User: The site on this target, the cellobiose-specific IIA component of a PTS system from the Terrabacteria group, is a mostly helical surface where greasy side chains lie beside charged ones. How can a 70-residue minibinder cover the first kind while accommodating the second?

Target: MTNQRIEHSMKILLLAGDARAKCMEALSAISNQEIDYAKKLLNEAQEIITNAHKVQTEIIQEEICKEYNEYSLLFSHAQDTLMTICSEINIAKQLIKIFTQYNQRLCELEKVHI

Starting binder: GLEEKREELEAAAEEVEERGGSREAIEELFSKFDEAFDYIFENVKDPKEQKELYRKAAKILYEAVKEYFQ

Model: It starts out mainly using two helices. Its second helix lies against target Leu73, His77 and Arg20, and its third against target Ile6, Met10 and Asp18. All structures and binding changes here are computed predictions, not observations. Each candidate is compared with the parent sequence, the best design up to that point.

User: Up, down or flat: how does F69E affect binding?

Model: Up, by prediction. In the binder's terminal loop, Phe69 rests against target Ile6 and Tyr71. Glutamate keeps only Ile6, while binder Ile26 gains target Leu73 and binder Phe37 loses target Ile85. A polar residue may suit this loop, though the contacts offer no clear reason. The swap joins the parent sequence.

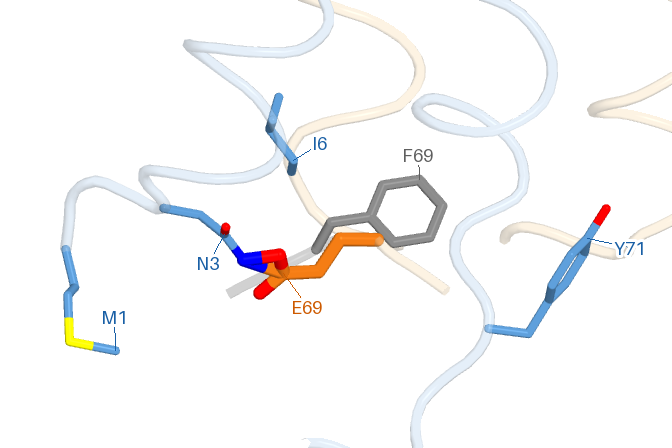
F69E, with the old side chain gray, the new one orange, and target Met1, Asn3, Ile6 and Tyr71 blue. In every panel, a dashed line is a polar contact in that particular model; some don't hold up in repeat predictions, and the text doesn't count them.

User: Is F37M bad news for binding?

Model: Neither good nor bad, as modelled. Phe37, in the binder's second helix, lies against target Gly17, Arg20 and Thr81, whereas methionine only grazes Arg20. The ring's contacts seem dispensable, but the parent sequence stays as it is.

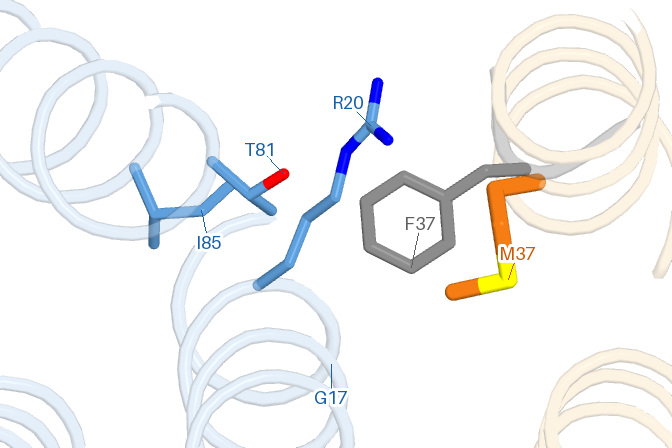
F37M beside target Gly17, Arg20, Thr81 and Ile85.

User: Characterise the effect of Q70N.

Model: Neutral: predicted binding is about the same. The binder's last residue trades a faint touch on target Tyr71 and Ser72 for one on target Glu70. Neither amide has much hold, and Gln70 stays.

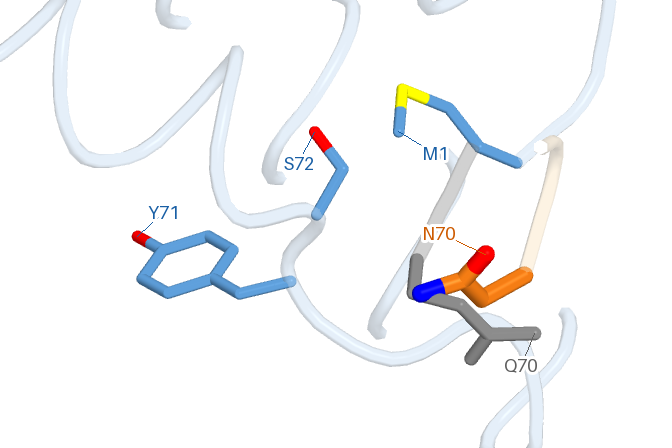
Q70N near target Met1, Tyr71 and Ser72.

User: Does P47S+K51R+A57I+A58L send binding up, down or nowhere?

Model: Up, the predictions say. All four swaps lie in the binder's third helix. Ala58 scarcely reaches target Met10 and Leu14, while leucine settles against both and Leu13. Binder residue 51 moves from brushing target Asp18 to resting on Ala21, residue 47 stays marginal, and residue 57 has no steady contact in either form. Binder Tyr54 also shifts its hydrogen bond from the backbone of target Gly17 to that of Leu13. Filling the hydrophobic patch plausibly helps, but no single swap can take the credit. All four are carried forward.

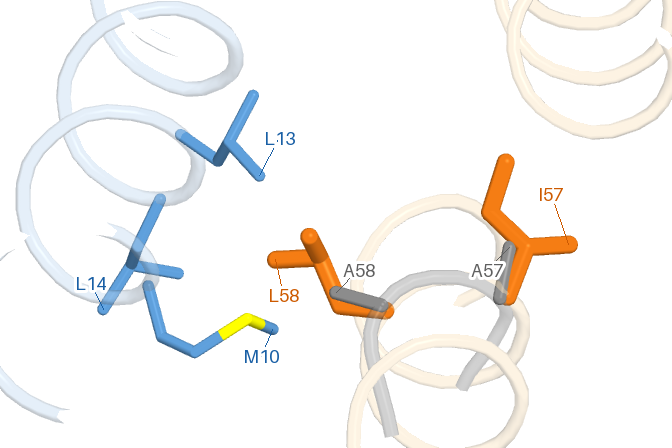
A58L and A57I with target Met10, Leu13 and Leu14.

User: Is F30Y+F33Y+D34P+Y54K bad news?

Model: Yes, very: predicted binding falls far, with no reliable bound arrangement. In the parent sequence, Phe30, Phe33 and Asp34 gather around target His77, and Tyr54 covers target Leu13 and Gly17. Proline may disrupt the second helix and lysine may bury a charge, but these effects cannot be separated. The candidate is dropped.

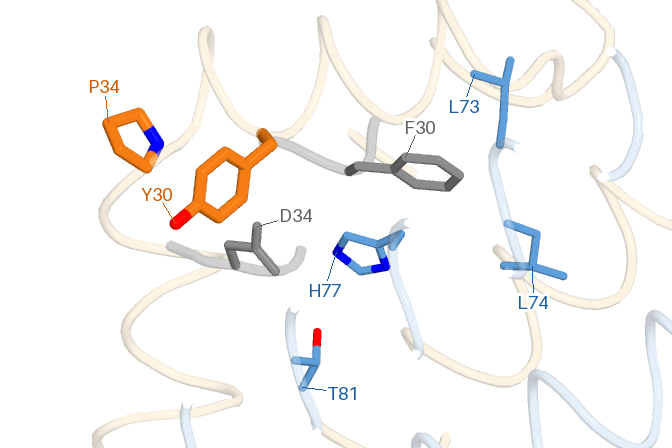
F30Y and D34P laid onto the earlier pose, with target Leu73, Leu74, His77 and Thr81.

User: How would you characterise L58Y+Y62G+E69K+Q70R?

Model: Strongly unfavourable: computed binding suffers, and the binder cannot be placed with confidence. Its Leu58, Tyr62 and Glu69 normally cover target Ile6, Met10, Leu13 and Leu14 between them. Tyrosine might crowd that patch, while glycine removes a ring and tends to loosen helices. None of the swaps is kept.

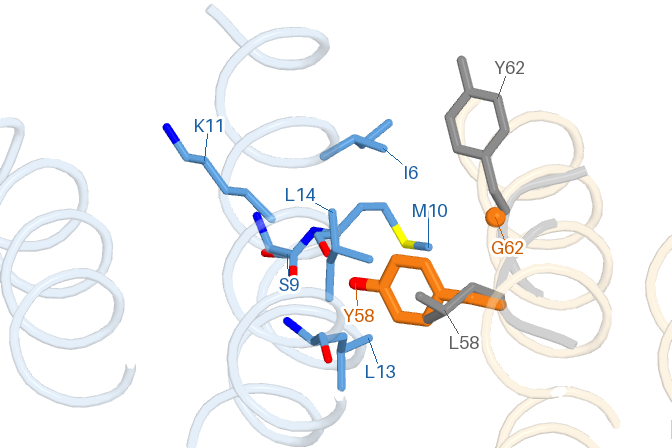
L58Y and Y62G laid onto the earlier pose, with target Ile6, Met10, Leu13 and Leu14.

User: Up, down or flat for E69N?

Model: Flat, as predicted by the model. Binder Glu69 leans on target Ile6, whereas asparagine touches and hydrogen-bonds to target Thr2. That looks like an even trade, and Glu69 remains.

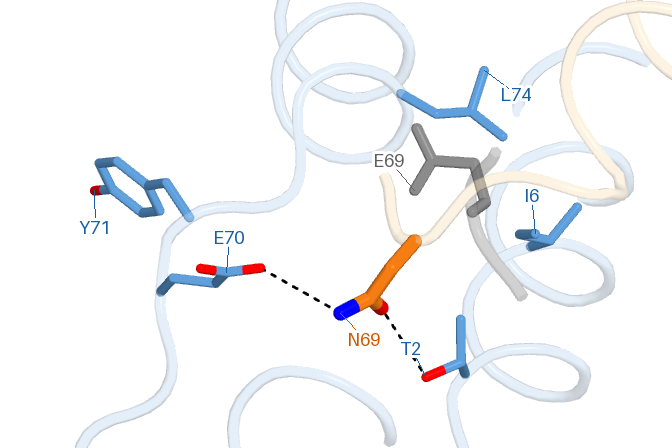
E69N among target Thr2, Ile6, Glu70, Tyr71 and Leu74.

User: Is I26V bad news for the binder?

Model: No, nor good: expected binding hardly moves. Both side chains reach target Leu73 from the second helix, so isoleucine's extra carbon appears unnecessary. The parent sequence keeps Ile26.

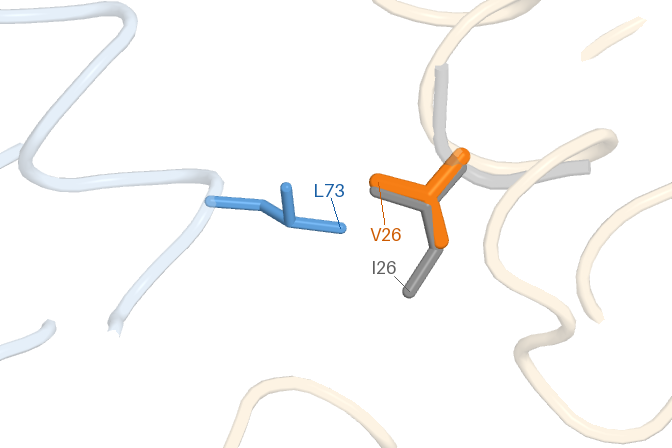
I26V next to target Leu73.

User: Characterise what E69S does.

Model: Neutral: modelled binding is essentially unaltered. Serine touches target Ile6 as glutamate does. Together with the asparagine result, this suggests that binder position 69 does not need a negative charge. The swap is not adopted.

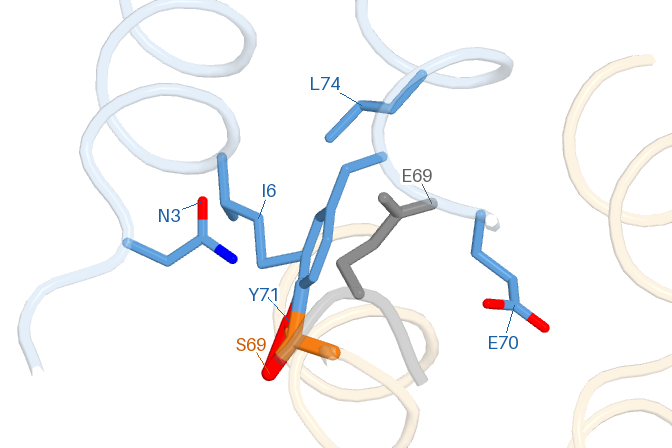
E69S with target Asn3, Ile6, Glu70, Tyr71 and Leu74.

User: On the current parent sequence, is F37M up, down or flat?

Model: Up, by prediction. Binder Phe37 now contacts target Gly17, Arg20, Thr81 and Ile85, and methionine retains only Thr81. However, binder Phe41 regains target Gly17, and binder Glu69 hydrogen-bonds to target Ser72. This swap is neutral without the four third-helix changes, so a flexible side chain may help the remodelled interface settle. Met37 is carried forward.

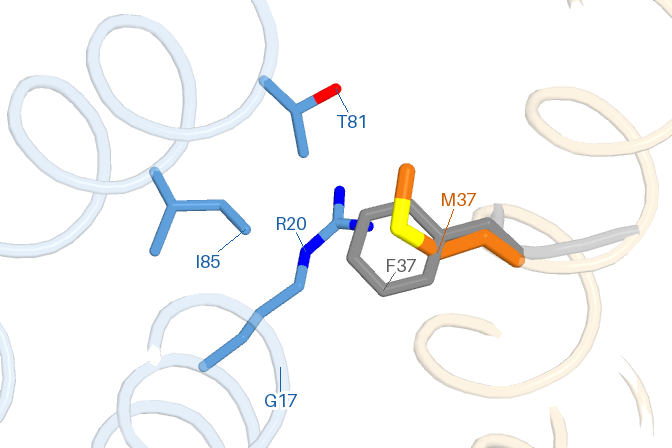
F37M with target Gly17, Arg20, Thr81 and Ile85.

User: Does Q50Y spell bad news?

Model: Yes, predicted binding weakens. Gln50, in the binder's third helix, only brushes target Ala21 and Met24. Tyrosine presses on both, and binder Arg51 gains a salt bridge to target Asp18, but binder Phe41 loses target Gly17 and Ala21. The new ring may be competing with an established one. Gln50 stays.

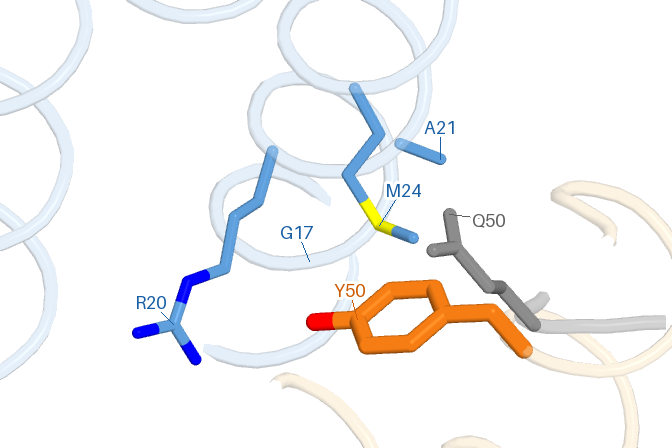
Q50Y facing target Gly17, Arg20, Ala21 and Met24.

User: Describe the effect of E27D+D34N+D38N+Y54M.

Model: Strongly unfavourable in the model, which finds no dependable pose. Binder Glu27 merely skims target Leu73, but Asp34 hydrogen-bonds to target His77, Asp38 pairs with target Arg20, and Tyr54 bonds to the backbone of target Leu13. Removing two charges and a hydroxyl could undo these polar anchors, though the blame cannot be apportioned. The parent sequence stands.

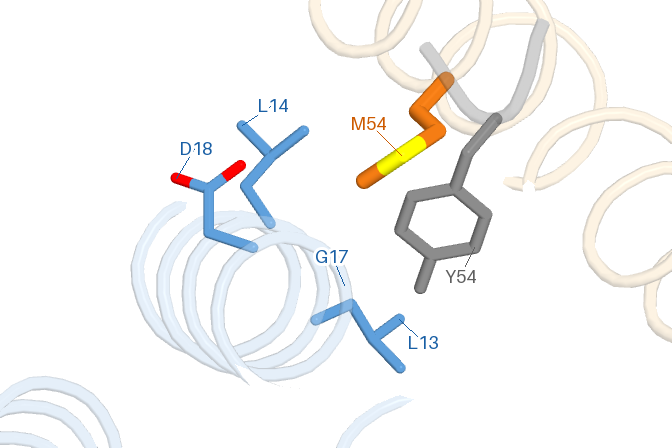
Y54M beside target Leu13, Leu14, Gly17 and Asp18.

User: Is binding up, down or flat with Q50W?

Model: Down, as computed. Tryptophan spreads over target Gly17, Arg20, Ala21 and Met24, well beyond glutamine's light touch. As with tyrosine, binder Arg51 gains target Asp18 while binder Phe41 loses target Gly17 and Ala21, which strengthens the case for competing rings. The swap is discarded.

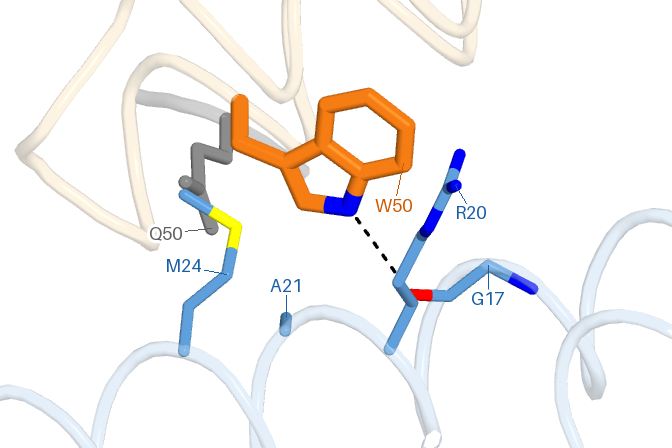
Q50W with target Gly17, Arg20, Ala21 and Met24.

User: Is L61W bad news?

Model: Yes, the predicted loss is large. Leu61, in the binder's third helix, sits on target Met10, and tryptophan adds target Ser9, Leu13 and Leu74. Its neighbours gain contacts too, but binder Ile26 leaves target Leu73, Asp34 loses its packing against target His77, and Glu69 loses a hydrogen bond to the backbone of target Leu74. The bulky ring may wedge the interface out of register. Leu61 is retained.

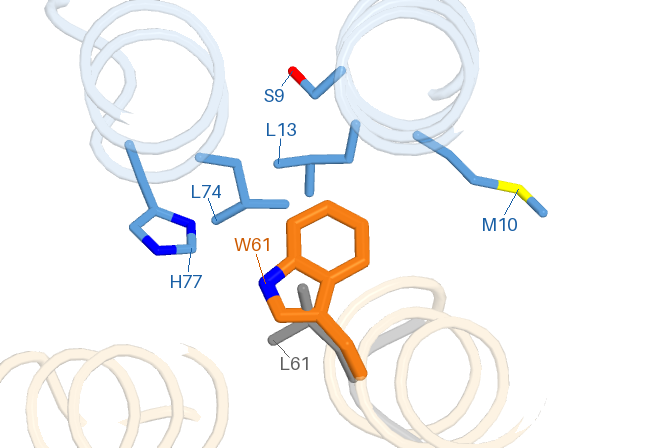
L61W among target Ser9, Met10, Leu13, Leu74 and His77.

User: Characterise Q70N on this parent sequence.

Model: Neutral again for predicted binding. Binder Gln70 skirts target Tyr71, Ser72 and Leu73, while Asn70 makes a backbone hydrogen bond to target Arg5. A bond at a probably mobile chain end may be worth little. Gln70 remains.

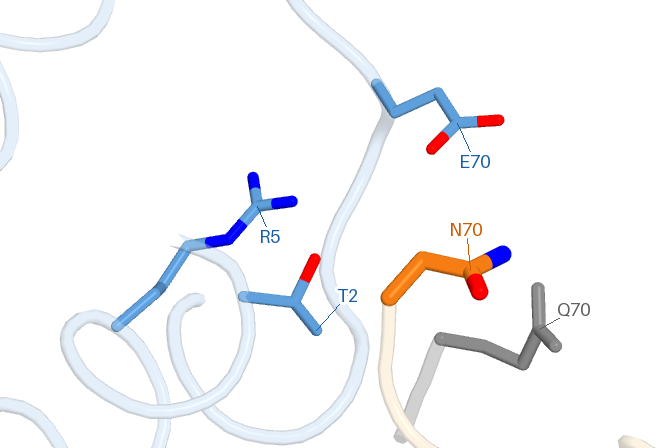
Q70N, with the old binder laid onto the new pose, near target Thr2, Arg5 and Glu70.

User: Up, down or flat: what does L58G do?

Model: Down, in the prediction. Binder Leu58 spans target Met10, Leu13 and Leu14, whereas glycine hardly reaches Met10. Binder Phe33 and Asp34 also lose packing against target His77. This single swap supports a role for leucine, whether through filling the patch, steadying the helix or both. Leu58 stays.

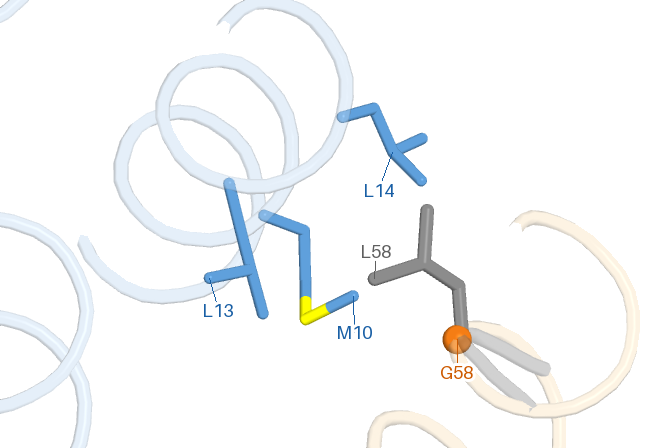
L58G opposite target Met10, Leu13 and Leu14.

User: Is Q50S+L58A+Y62D+Q70R bad news?

Model: Yes, modelled binding is far weaker. Binder Ala58 holds target Leu14 but gives up Met10 and Leu13, and binder Asp62 holds target Met10 but loses Ile6. Binder positions 50 and 70 remain peripheral. Thinner hydrophobic cover and a charge beside methionine are plausible causes, though neither is isolated. Nothing carries forward.

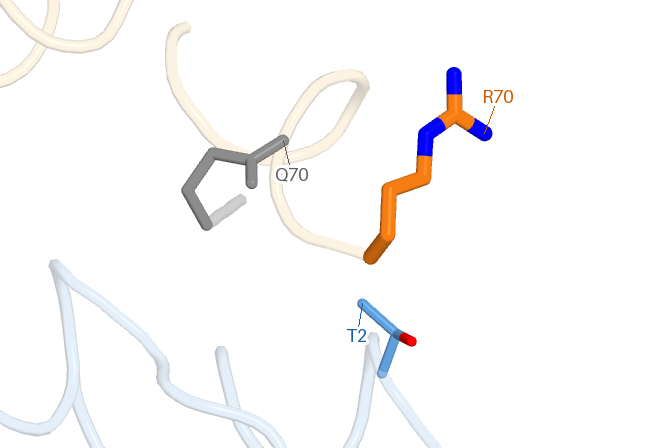
Q70R, with the old binder laid onto the new pose, near target Thr2.

User: What is the effect of L9I?

Model: Neutral: expected binding is much the same. This position in the binder's first helix has no steady target contact with either side chain, and Leu9 is kept.

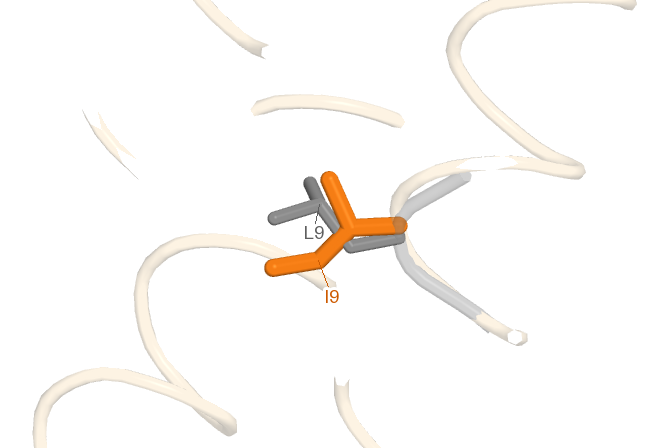
L9I, with no target residue near enough to draw.

User: Up, down or flat for M37R+Y54H+L58V+Q70F?

Model: Far down, by prediction. Binder residue 37 goes from resting on target Thr81 to placing a positive charge near target Arg20. Binder His54 keeps target Gly17 but loses Leu13 and its hydrogen bond, and binder Val58 reaches only target Leu14. Binder Phe70 gains a backbone bond to target Ser72, which repulsion and lost packing together probably outweigh. The candidate is set aside.

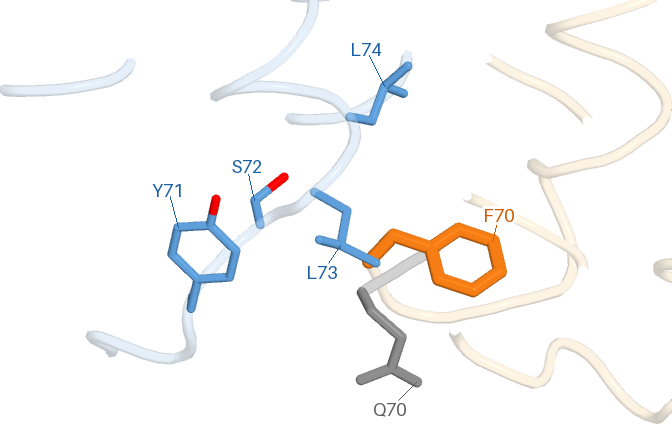
Q70F beside target Tyr71, Ser72, Leu73 and Leu74.

User: Which design comes out best overall?

Model: The one carrying F37M+P47S+K51R+A57I+A58L+F69E, which is predicted to bind far better than the start, with a confidently modelled interface.

Its sequence: GLEEKREELEAAAEEVEERGGSREAIEELFSKFDEAMDYIFENVKDSKEQRELYRKILKILYEAVKEYEQ

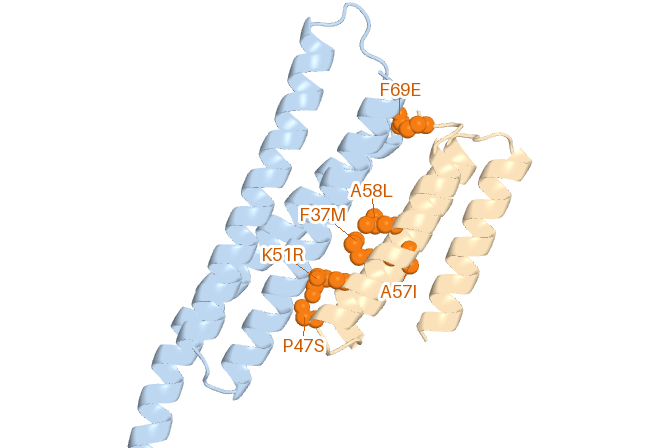
The final complex, with the target pale blue, the binder pale orange and side chains that differ from the start as orange spheres.

User: What does this target want from a binder?

Model: The predictions favour fitted hydrophobic cover over target Ile6, Met10, Leu13 and Leu14, supplied by binder Leu58, Leu61 and Tyr62, with Tyr54 adding a ring and a hydrogen bond to the target backbone. On the binder's second helix, they favour flexible Met37 against target Thr81, at least alongside the third-helix swaps. The best design also keeps aromatic Phe30 and Phe33 around target His77, and Phe41 over target Gly17 and Ala21.

Its polar partners are binder Asp34 for target His77, Asp38 for target Arg20 and Arg55 for target Asp18, although none is tested alone. Binder position 69 does about equally well with glutamate, asparagine or serine, and positions 26 and 70 tolerate conservative swaps.

The predictions argue against large rings at binder position 50, tryptophan at 61 and glycine at 58. Less directly, they discourage proline in the second helix, losing either Tyr54 or Tyr62, and a positive charge beside target Arg20. They favour side chains that fill the available space without displacing their neighbours.